The starting design was a 116-residue nanobody (VHH) against a phosphotyrosine protein phosphatase I domain-containing protein from Alphaproteobacteria. All structures and binding changes described here were computed, not measured at the bench.

Target sequence: MRILFVCGRARARSPTAEQIFARLPGIETASAGVSPDADEPVDADHLTWAEIVVVMERAHRRKLMRRFGAALRGTRLVCLDIPDVHDFMAPALVALLDARAGRFLPR

Starting design: QLQLVESGGGLVQAGGSLRLSCTASGSTYAMGWFRQGPGKEREFVAVIVLESGNKYYVDSVKGRFTISRDNAKNTLYLQMNSLKSEDTAVYYCAATKSLDDPPDYWGKGTRVTVSS

This is the structural model for those sequences.
């Protein structure tokens, strides 16, 4: 299963999720950002690669749908509701991602 | 305020082992270890989420370091085996109290020096 994690600038939330879930059997992860100045800006290739797209905020989902609606047709899109207040791999961020993983991970 | 006190740092030869400890003054939801080497930015080492028991490691320490927790003593451990000179750093304990309390708390650090 290929999972794309998306936040604003791809510096903390989505790279943390990419790192902590990449270790699961049968899971491939990537991270990207919706902001033009993101370290890894999201593009159509990311969205075509992904079987599931996981965003951190509802605003990220809205930006993706506005810019890439056709490429997202048929793609599962999940929001974790994790605000932009955490550093990369911070214990609070890891704990939130761990607690909300059931929203997107297979049983 | 949550207080975190690290111990167990020291000087060790490459290939050796050390165990770091971090005692918390109160309840925690997740705890972890970070490190800052000379001239480097602070980096993630390992985190444990206490409810799930899930453990996460940076790739460079996988198979060599083990994070664990003694709930009765409210103490976090980092067992460091097969130490390399690249592991030389100040090691910091970090924790969050709950999912609803976003600040992470940090200890003052304990120094680990790996000599060749």
């Amino acid at each position: 299963m290929r999972i794309l994690f998306v936040c604003g600038r791809a510096r903390a939330r989505s790279p943390t999720a990419e790192q902590i879930f990449a270790r699961l059997p049968g899971i491939e992860t990537a991270s990207a950002g919706v902001s033009p100045d993101a370290d890894e800006p999201v593009d159509a290739d990311h969205l075509t690669w992904a079987e599931i797209v996981v965003v951190m905020e509802r605003a990220h989902r809205r930006k993706l749908m506005r810019r890439f609606g056709a490429a997202l047709r048929g793609t599962r899109l999940v929001c974790l509701d994790i605000p932009d207040v955490h550093d990369f791999m911070a214990p609070a961020l890891v704990a939130l991602l761990d607690a909300r993983a059931g929203r997107f991970l297979p049983r | 305020q949550l207080q975190l006190v690290e111990s167990g740092g020291g000087l060790v030869q490459a290939g050796g082992s050390l165990r770091l400890s971090c005692t918390a003054s109160g309840s925690t939801y997740a705890m972890g270890w970070f490190r800052q080497g000379p001239g480097k930015e602070r980096e993630f080492v390992a985190v444990i989420v206490l409810e799930s028991g899930n453990k996460y490691y940076v790739d460079s320490v996988k198979g060599r370091f083990t994070i664990s927790r003694d709930n009765a003593k409210n103490t976090l451990y980092l067992q460091m085996n097969s130490l390399k000179s690249e592991d030389t750093a100040v090691y910091y304990c970090a924790a969050t109290k709950s999912l609803d309390d976003p600040p992470d708390y940090w200890g003052k650090g304990t120094r680990v020096t790996v000599s060749s």

Numbering runs sequentially along each chain and follows no antibody scheme. The nanobody sat across the target helix spanning Pro91 to Ala99 and the loop before it. Binder Ala30, Phe34, Ala94 and Asp104 surrounded target Pro91, while binder Ser52, Asn54 and Tyr56 hydrogen-bonded to target Asp98. Binder Phe44 lay against target Met89, and binder Leu99 rested along the helix. Each set of edits was made to the best binder so far, called the working design.

## Design 1: positions 30 and 54

Methionine went in place of Ala30, which touched target Pro91, and lysine in place of Asn54, which hydrogen-bonded to target Asp98. The pair was predicted to weaken binding and was dropped. Met30 reached target Pro91, Val94 and Ala95, but binder positions 52 and 54 both lost their bonds to target Asp98. The longer side chains may have shifted the nanobody off that anchor.

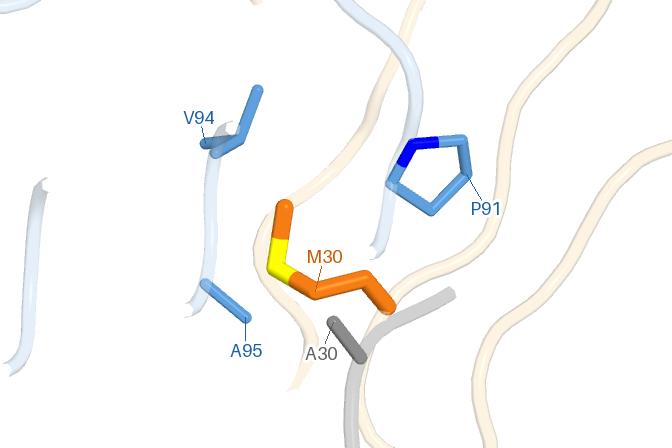
Methionine in place of Ala30 beside target Pro91, Val94 and Ala95, with the old side chain gray, the new one orange and target residues blue. Dashes in these pictures mark polar contacts in a single prediction; the text goes by what most predictions agree on, which may be fewer bonds.

## Design 2: positions 29, 49 and 55

This design had alanine in place of Tyr29, proline in place of Val49 and arginine in place of Lys55. Tyr29 had touched target Ala95 and Val49 target Asp98, while Lys55 had no steady partner. The predicted verdict on binding was neutral, and the working design stayed. Ala29 lost contact, but Pro49 met target Ala95 and Asp98, perhaps compensating.

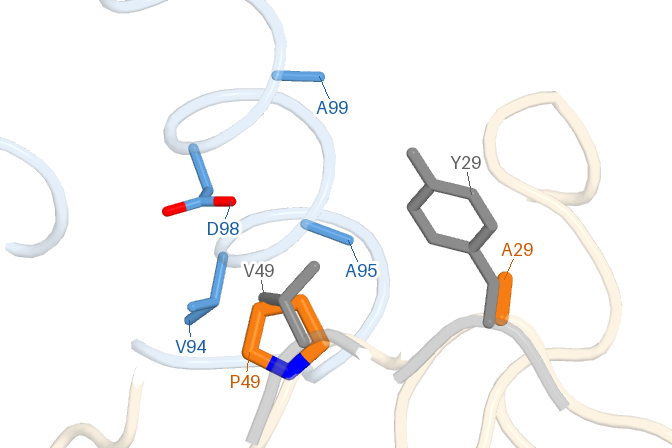
Proline in place of Val49 and alanine in place of Tyr29, near target Ala95 and Asp98.

## Design 3: positions 30, 54 and 95

The edits were leucine in place of Ala30, tyrosine in place of Asn54 and leucine in place of binder Ala95. Ala30 had rested on target Pro91, which the other alanine only grazed, and Asn54 had bonded to target Asp98. With these edits, affinity was expected to fall sharply, and none was kept. No reliable binding arrangement emerged, so crowding near target Pro91 is only a possible cause.

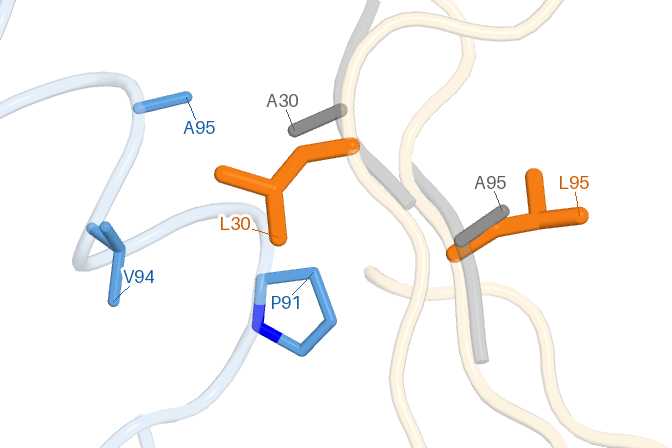
Leucine in place of binder Ala30 and Ala95, near target Pro91, Val94 and Ala95.

## Design 4: positions 30, 56 and 94

Valine went in place of Ala30, isoleucine in place of Tyr56 and tyrosine in place of Ala94. Both alanines had touched target Pro91, and Tyr56 had contacted target Ile20, Val94 and Asp98. The computed effect on binding was strongly unfavorable, and the edits were discarded. The complex could not be modelled with confidence. Added bulk around the proline and a lost hydrogen bond were both plausible causes.

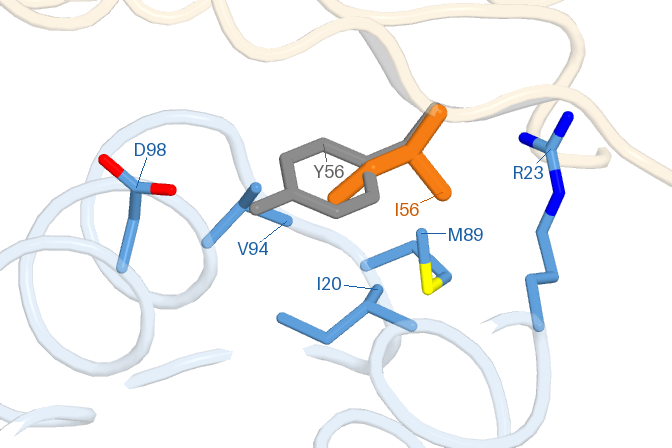
Isoleucine in place of Tyr56, laid onto the earlier design's pose, near target Ile20, Val94 and Asp98.

## Design 5: positions 52, 56 and 102

This design had lysine in place of Ser52, asparagine in place of Tyr56 and threonine in place of Pro102. Ser52 and Tyr56 had bonded to target Asp98, and Pro102 had brushed target Val85, His86 and Ala92. The set improved predicted affinity and became the working design.

Lys52 formed a salt bridge with target Asp98. Asn56 hydrogen-bonded to target Gln19 and Arg23 and touched target Met89, and the backbone of binder Tyr57 also bonded to that glutamine. Thr102 had no steady partner. The shorter polar residue at 56 may have let its strand approach the target, though no edit was tested alone.

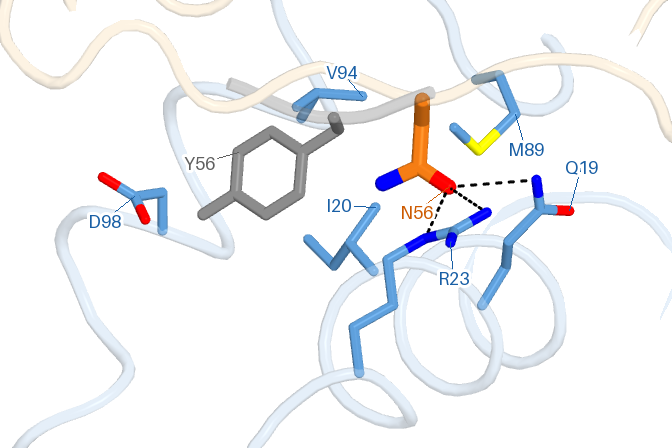
Asparagine in place of Tyr56, near target Gln19, Arg23, Met89 and Asp98.

## Design 6: positions 56 and 96

Tryptophan went in place of Asn56, which bonded to target Gln19 and Arg23, and isoleucine in place of Thr96, which lay on target Pro91 and Ala92. Judged against the working design, the modelled hold was far looser, and both edits were dropped. The binder's placement was uncertain. Both sites had traded a small polar group for a larger hydrophobic one, which may have fitted poorly.

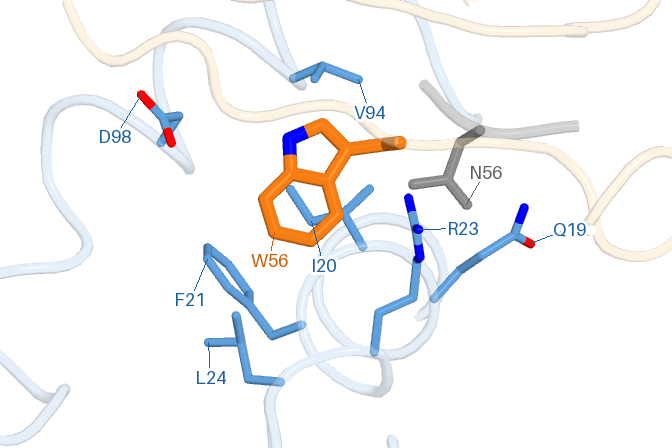
Tryptophan in place of Asn56, near target Gln19, Ile20 and Arg23.

## Design 7: positions 102 and 103

Proline went in place of Thr102 and glutamate in place of Pro103, neither of which had touched the target consistently. The pair was predicted to strengthen binding and was carried forward. The restored Pro102 settled against target Leu96, Glu103 grazed target Ala92, and binder Asp104 left target Pro91. Moving the proline may have reshaped the loop, but these modest contact changes explain little.

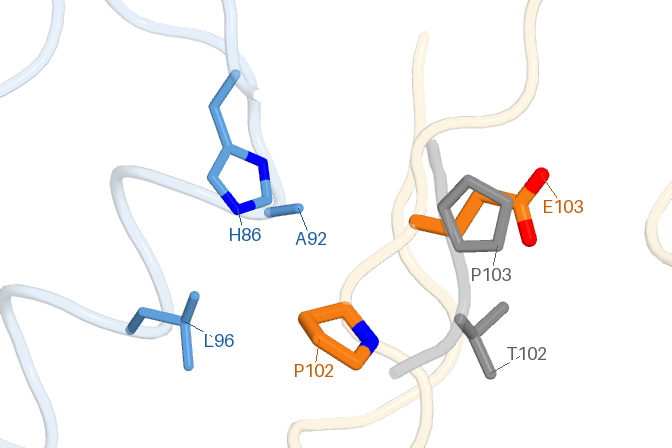
Proline in place of Thr102 and glutamate in place of Pro103, near target His86, Ala92 and Leu96.

## Design 8: positions 52, 56 and 104

The edits were arginine in place of Lys52, leucine in place of Asn56 and tyrosine in place of Asp104. The old residues had made polar links to target Asp98, Gln19 and the Ala92 backbone, respectively. The predicted verdict was strongly unfavorable, and the working design stood. No dependable pose was found. Leucine cannot make asparagine's side-chain hydrogen bonds, which may have contributed.

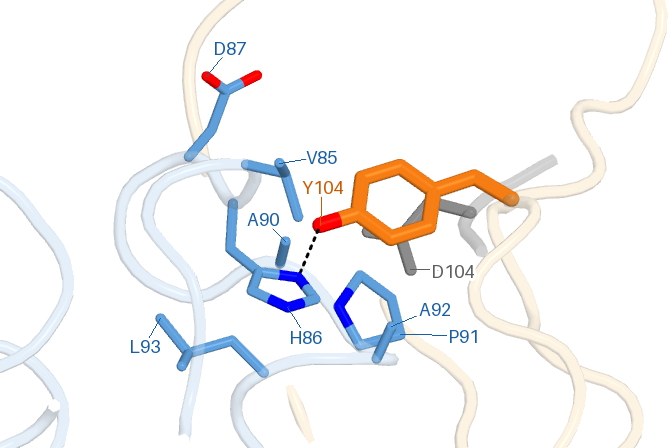
Tyrosine in place of Asp104, near target Ala90, Pro91 and Ala92.

## Design 9: positions 55 and 103

Threonine went in place of Lys55, which had no stable contact, and proline in place of Glu103, which skimmed target Ala92. Affinity was expected to drop steeply with this pair, so it was set aside. Thr55 only brushed target Arg23, Pro103 had no partner, and binder Pro102 lost target Leu96. That hardly explains so large a fall, and loop shape or charge may have mattered.

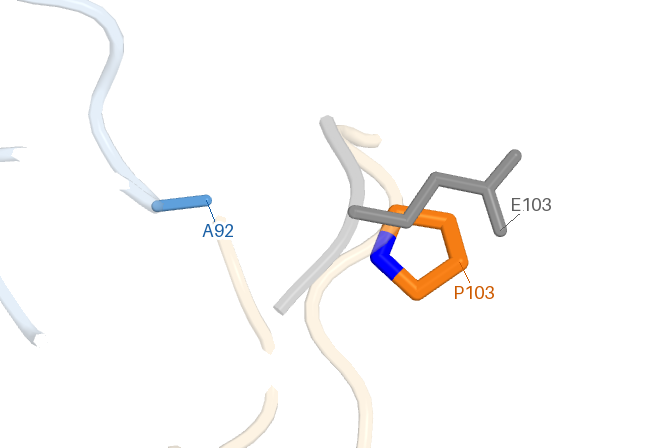
Proline in place of Glu103, near target Ala92.

## Design 10: positions 56 and 96

This design had alanine in place of Asn56, which contacted target Gln19 and Met89, and tyrosine in place of Thr96, which touched target Pro91 and Ala92. For binding, the pair was computed to be very unfavorable, and it was not kept. The pose was unreliable, but alanine would forfeit a hydrogen bond and tyrosine might crowd the start of the helix.

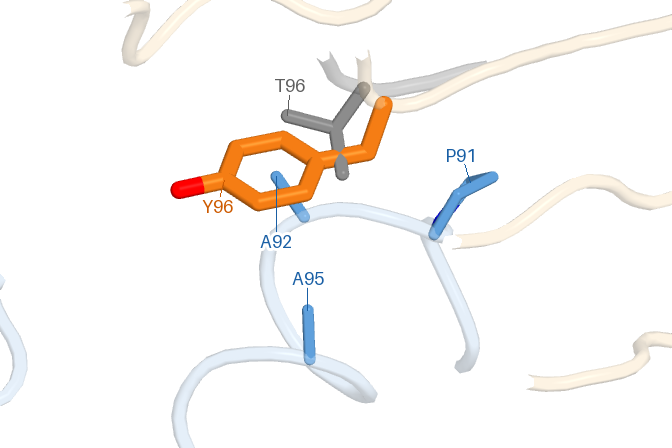
Tyrosine in place of Thr96, near target Pro91, Ala92 and Ala95.

## Design 11: positions 49 and 56

Isoleucine went in place of Val49, by now only grazing target Val94 and Asp98, and aspartate in place of Asn56, the partner of target Gln19 and Met89. These left predicted affinity about as it was and were not adopted. Asp56 kept asparagine's contacts, probably because the two share a shape. Ile49 sat closer to both its neighbors, perhaps offsetting the loss of binder Asn54's bond to target Asp98.

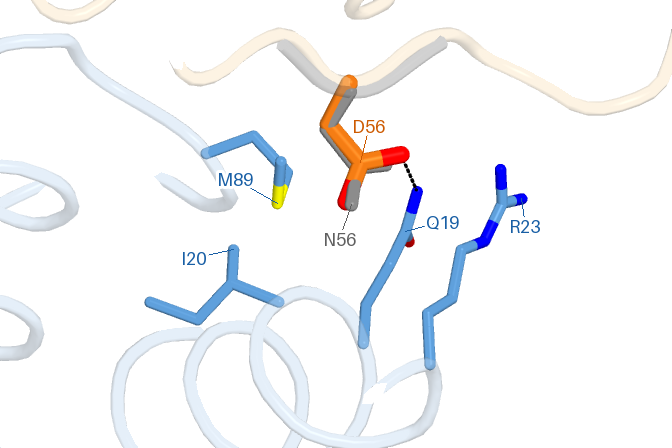
Aspartate in place of Asn56, near target Gln19, Arg23 and Met89.

## Design 12: positions 51, 52 and 96

The edits were aspartate in place of Glu51, serine in place of Lys52 and asparagine in place of Thr96. Glu51 had no steady contact, Lys52 had paired with target Asp98, and Thr96 had touched target Pro91 and Ala92. Against the working design, the modelled hold was firmer, and this design took over.

Asp51 stayed out of contact, Ser52 hydrogen-bonded to target Asp98, and Asn96 kept threonine's partners. Binder Asn56 gained target Ile20 and a bond to the target Gln19 backbone, and binder Val49 regained target Asp98, although Pro102 left target Leu96. A closer fit may have outweighed the lost salt bridge.

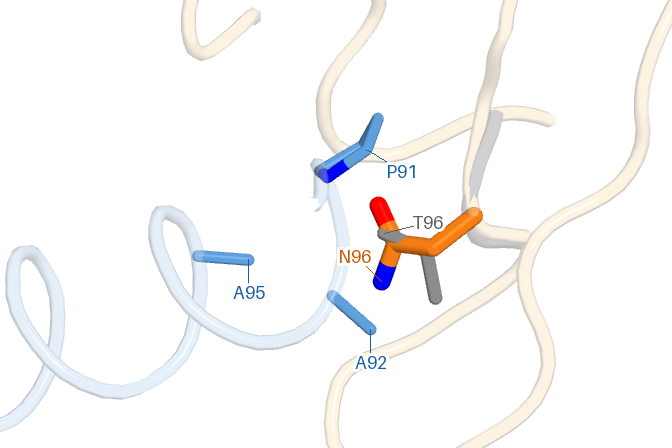
Asparagine in place of Thr96, near target Pro91, Ala92 and Ala95.

## Design 13: positions 30, 49 and 56

Leucine went in place of Ala30, aspartate in place of Val49 and serine in place of Asn56. Ala30 had touched target Pro91, Val49 target Asp98, and Asn56 target Gln19, Ile20 and Met89. The set was predicted to weaken binding greatly and was dropped. Without a trustworthy pose, repulsion between the new aspartate and target Asp98 was one possibility, alongside crowding at 30 and lost bonds at 56.

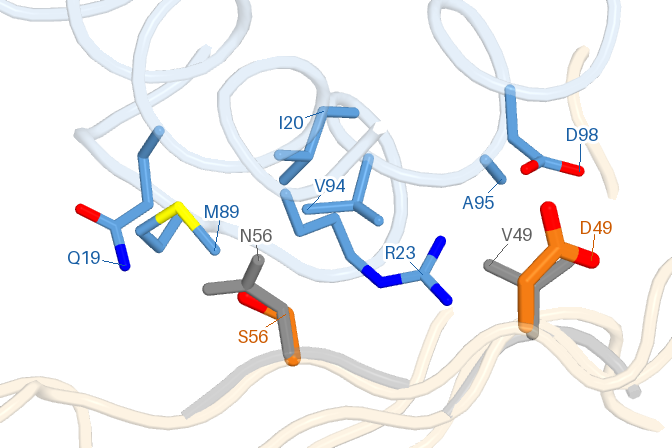
Serine in place of Asn56 and aspartate in place of Val49, laid onto the earlier design's pose, near target Gln19, Met89 and Asp98.

## Design 14: positions 29, 30 and 49

This design had arginine in place of both Tyr29 and Ala30, and alanine in place of Val49. These had touched target Ala95, Pro91 and Asp98, respectively. The computed verdict was strongly unfavorable, and nothing was retained. No convincing pose resulted. Every design that enlarged Ala30 had fared worse, suggesting limited room there, though other edits always came along.

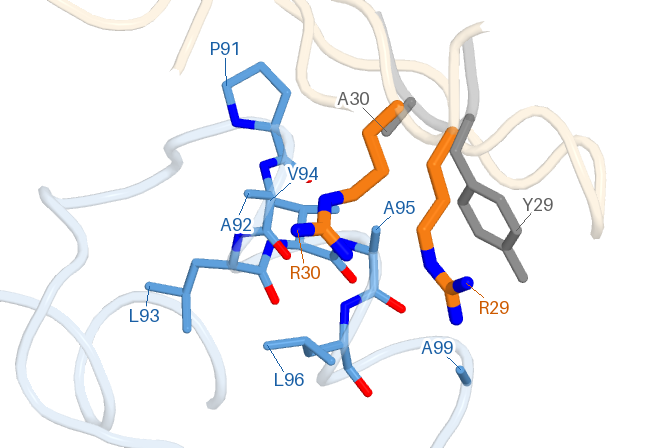
Arginine in place of Ala30 and Tyr29, laid onto the earlier design's pose, near target Pro91, Val94 and Ala95.

## Design 15: positions 55, 56 and 96

The edits were threonine in place of Lys55, tyrosine in place of Asn56 and glutamine in place of Asn96. Lys55 had grazed target Arg23, Asn56 had bonded to target Gln19, and Asn96 had touched target Pro91 and Ala92. With these, affinity was expected to decrease sharply, and the working design stayed.

Tyr56 bonded to target Asp98 as it had originally, giving up target Gln19. Gln96 kept the same partners, and Thr55 had none. Losing the bonds to target Gln19 probably mattered, but Thr55 also featured in design 9 and may have shared the blame.

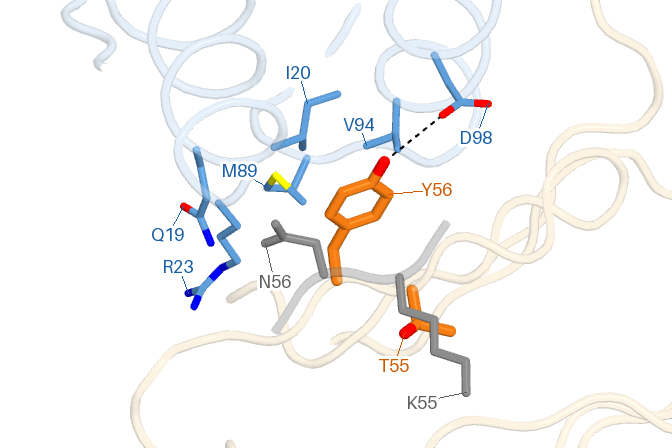
Tyrosine in place of Asn56 and threonine in place of Lys55, near target Gln19, Arg23 and Asp98.

## Design 16: positions 29, 94 and 104

Arginine went in place of Tyr29, serine in place of Ala94 and leucine in place of Asp104. Tyr29 had touched target Ala95 and Ala94 target Pro91, while Asp104 had bonded to the target Ala92 backbone. The predicted effect on binding was negligible, and the edits were not kept. Arg29 and Ser94 made only glancing contact. Leu104 lay on target Ala90, Pro91 and Ala92, where nonpolar packing may have made up for the hydrogen bond.

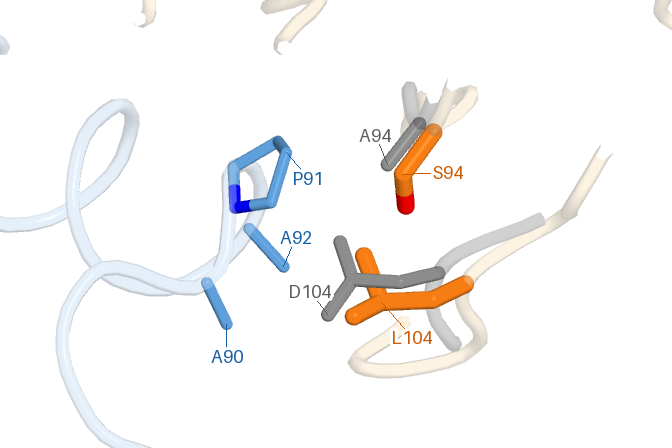
Leucine in place of Asp104 and serine in place of Ala94, near target Ala90, Pro91 and Ala92.

## Design 17: positions 96, 99 and 104

This design had aspartate in place of Asn96, isoleucine in place of Leu99 and glutamate in place of Asp104. Asn96 and Asp104 had touched target Pro91 and Ala92, and Leu99 had spanned target Ala95, Leu96 and Ala99. The set greatly weakened predicted affinity and was discarded. Asp96 kept its contacts and Glu104 the backbone bond, but Ile99 reached only target Leu96, and binder Asn56 lost its bond to the target Gln19 backbone. Thinner helix packing and two nearby acids may both have hurt.

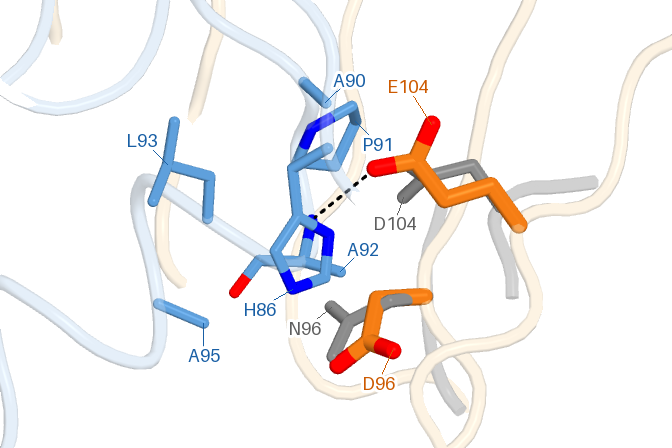
Glutamate in place of Asp104 and aspartate in place of Asn96, near target Ala90, Pro91 and Ala92.

## Design 18: positions 94 and 99

Valine went in place of Ala94, which touched target Pro91, and glutamine in place of Leu99, which covered target Ala95, Leu96 and Ala99. Compared with the working design, the modelled hold was looser, and the edits were dropped. Val94 still met the proline, but binder Phe34 lost it, and Gln99 missed target Leu96. New polar links, from binder Tyr29 to target Asp98 and binder Arg42 to target Asp87, apparently did not repay the lost packing.

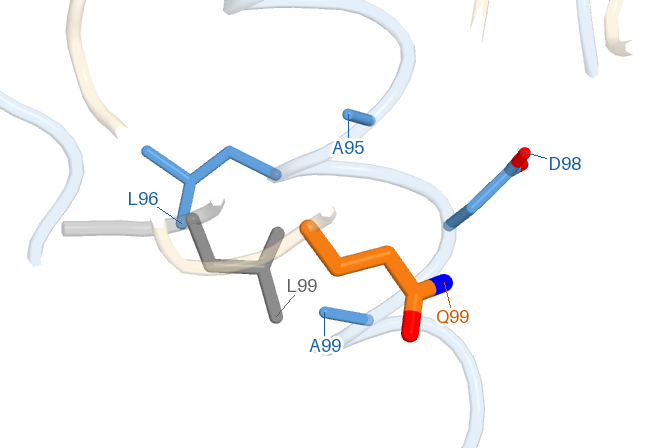
Glutamine in place of Leu99, near target Ala95, Leu96 and Ala99.

## The final design

Design 12 was the best overall: QLQLVESGGGLVQAGGSLRLSCTASGSTYAMGWFRQGPGKEREFVAVIVLDSGNKNYVDSVKGRFTISRDNAKNTLYLQMNSLKSEDTAVYYCAANKSLDDPEDYWGKGTRVTVSS

It had a confidently modelled interface and was predicted to bind far better than the start. Its net edits were aspartate in place of Glu51, asparagine in place of both Tyr56 and Thr96, and glutamate in place of Pro103.

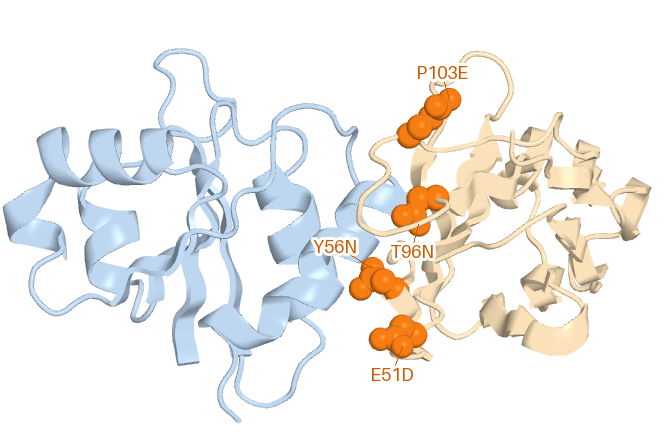
The final complex, with the target pale blue, the binder pale orange and side chains that differ from the start as orange spheres.

## What the target wants

The predictions favored a close fit around target Pro91 and Ala92, with small residues at binder positions 30 and 94, Phe34 alongside, and a compact, neutral polar residue at 96. Binder position 104 suited aspartate, with leucine tolerated in one combination. Leucine at 99 covered the target helix best, while binder Phe44 and Val47 met target Met89 and Val94.

On the polar side, the predictions favored small hydrogen-bond donors at 52 and 54 facing target Asp98, a nonpolar residue at 49, and asparagine, or possibly aspartate, at 56 facing target Gln19. Proline followed by glutamate was the preferred pair at 102 and 103.

They argued against enlarging position 30, other side-chain shapes at 56, bulk at 96, threonine at 55 and replacing Leu99. Because edits always came in groups, each of these preferences is an inference.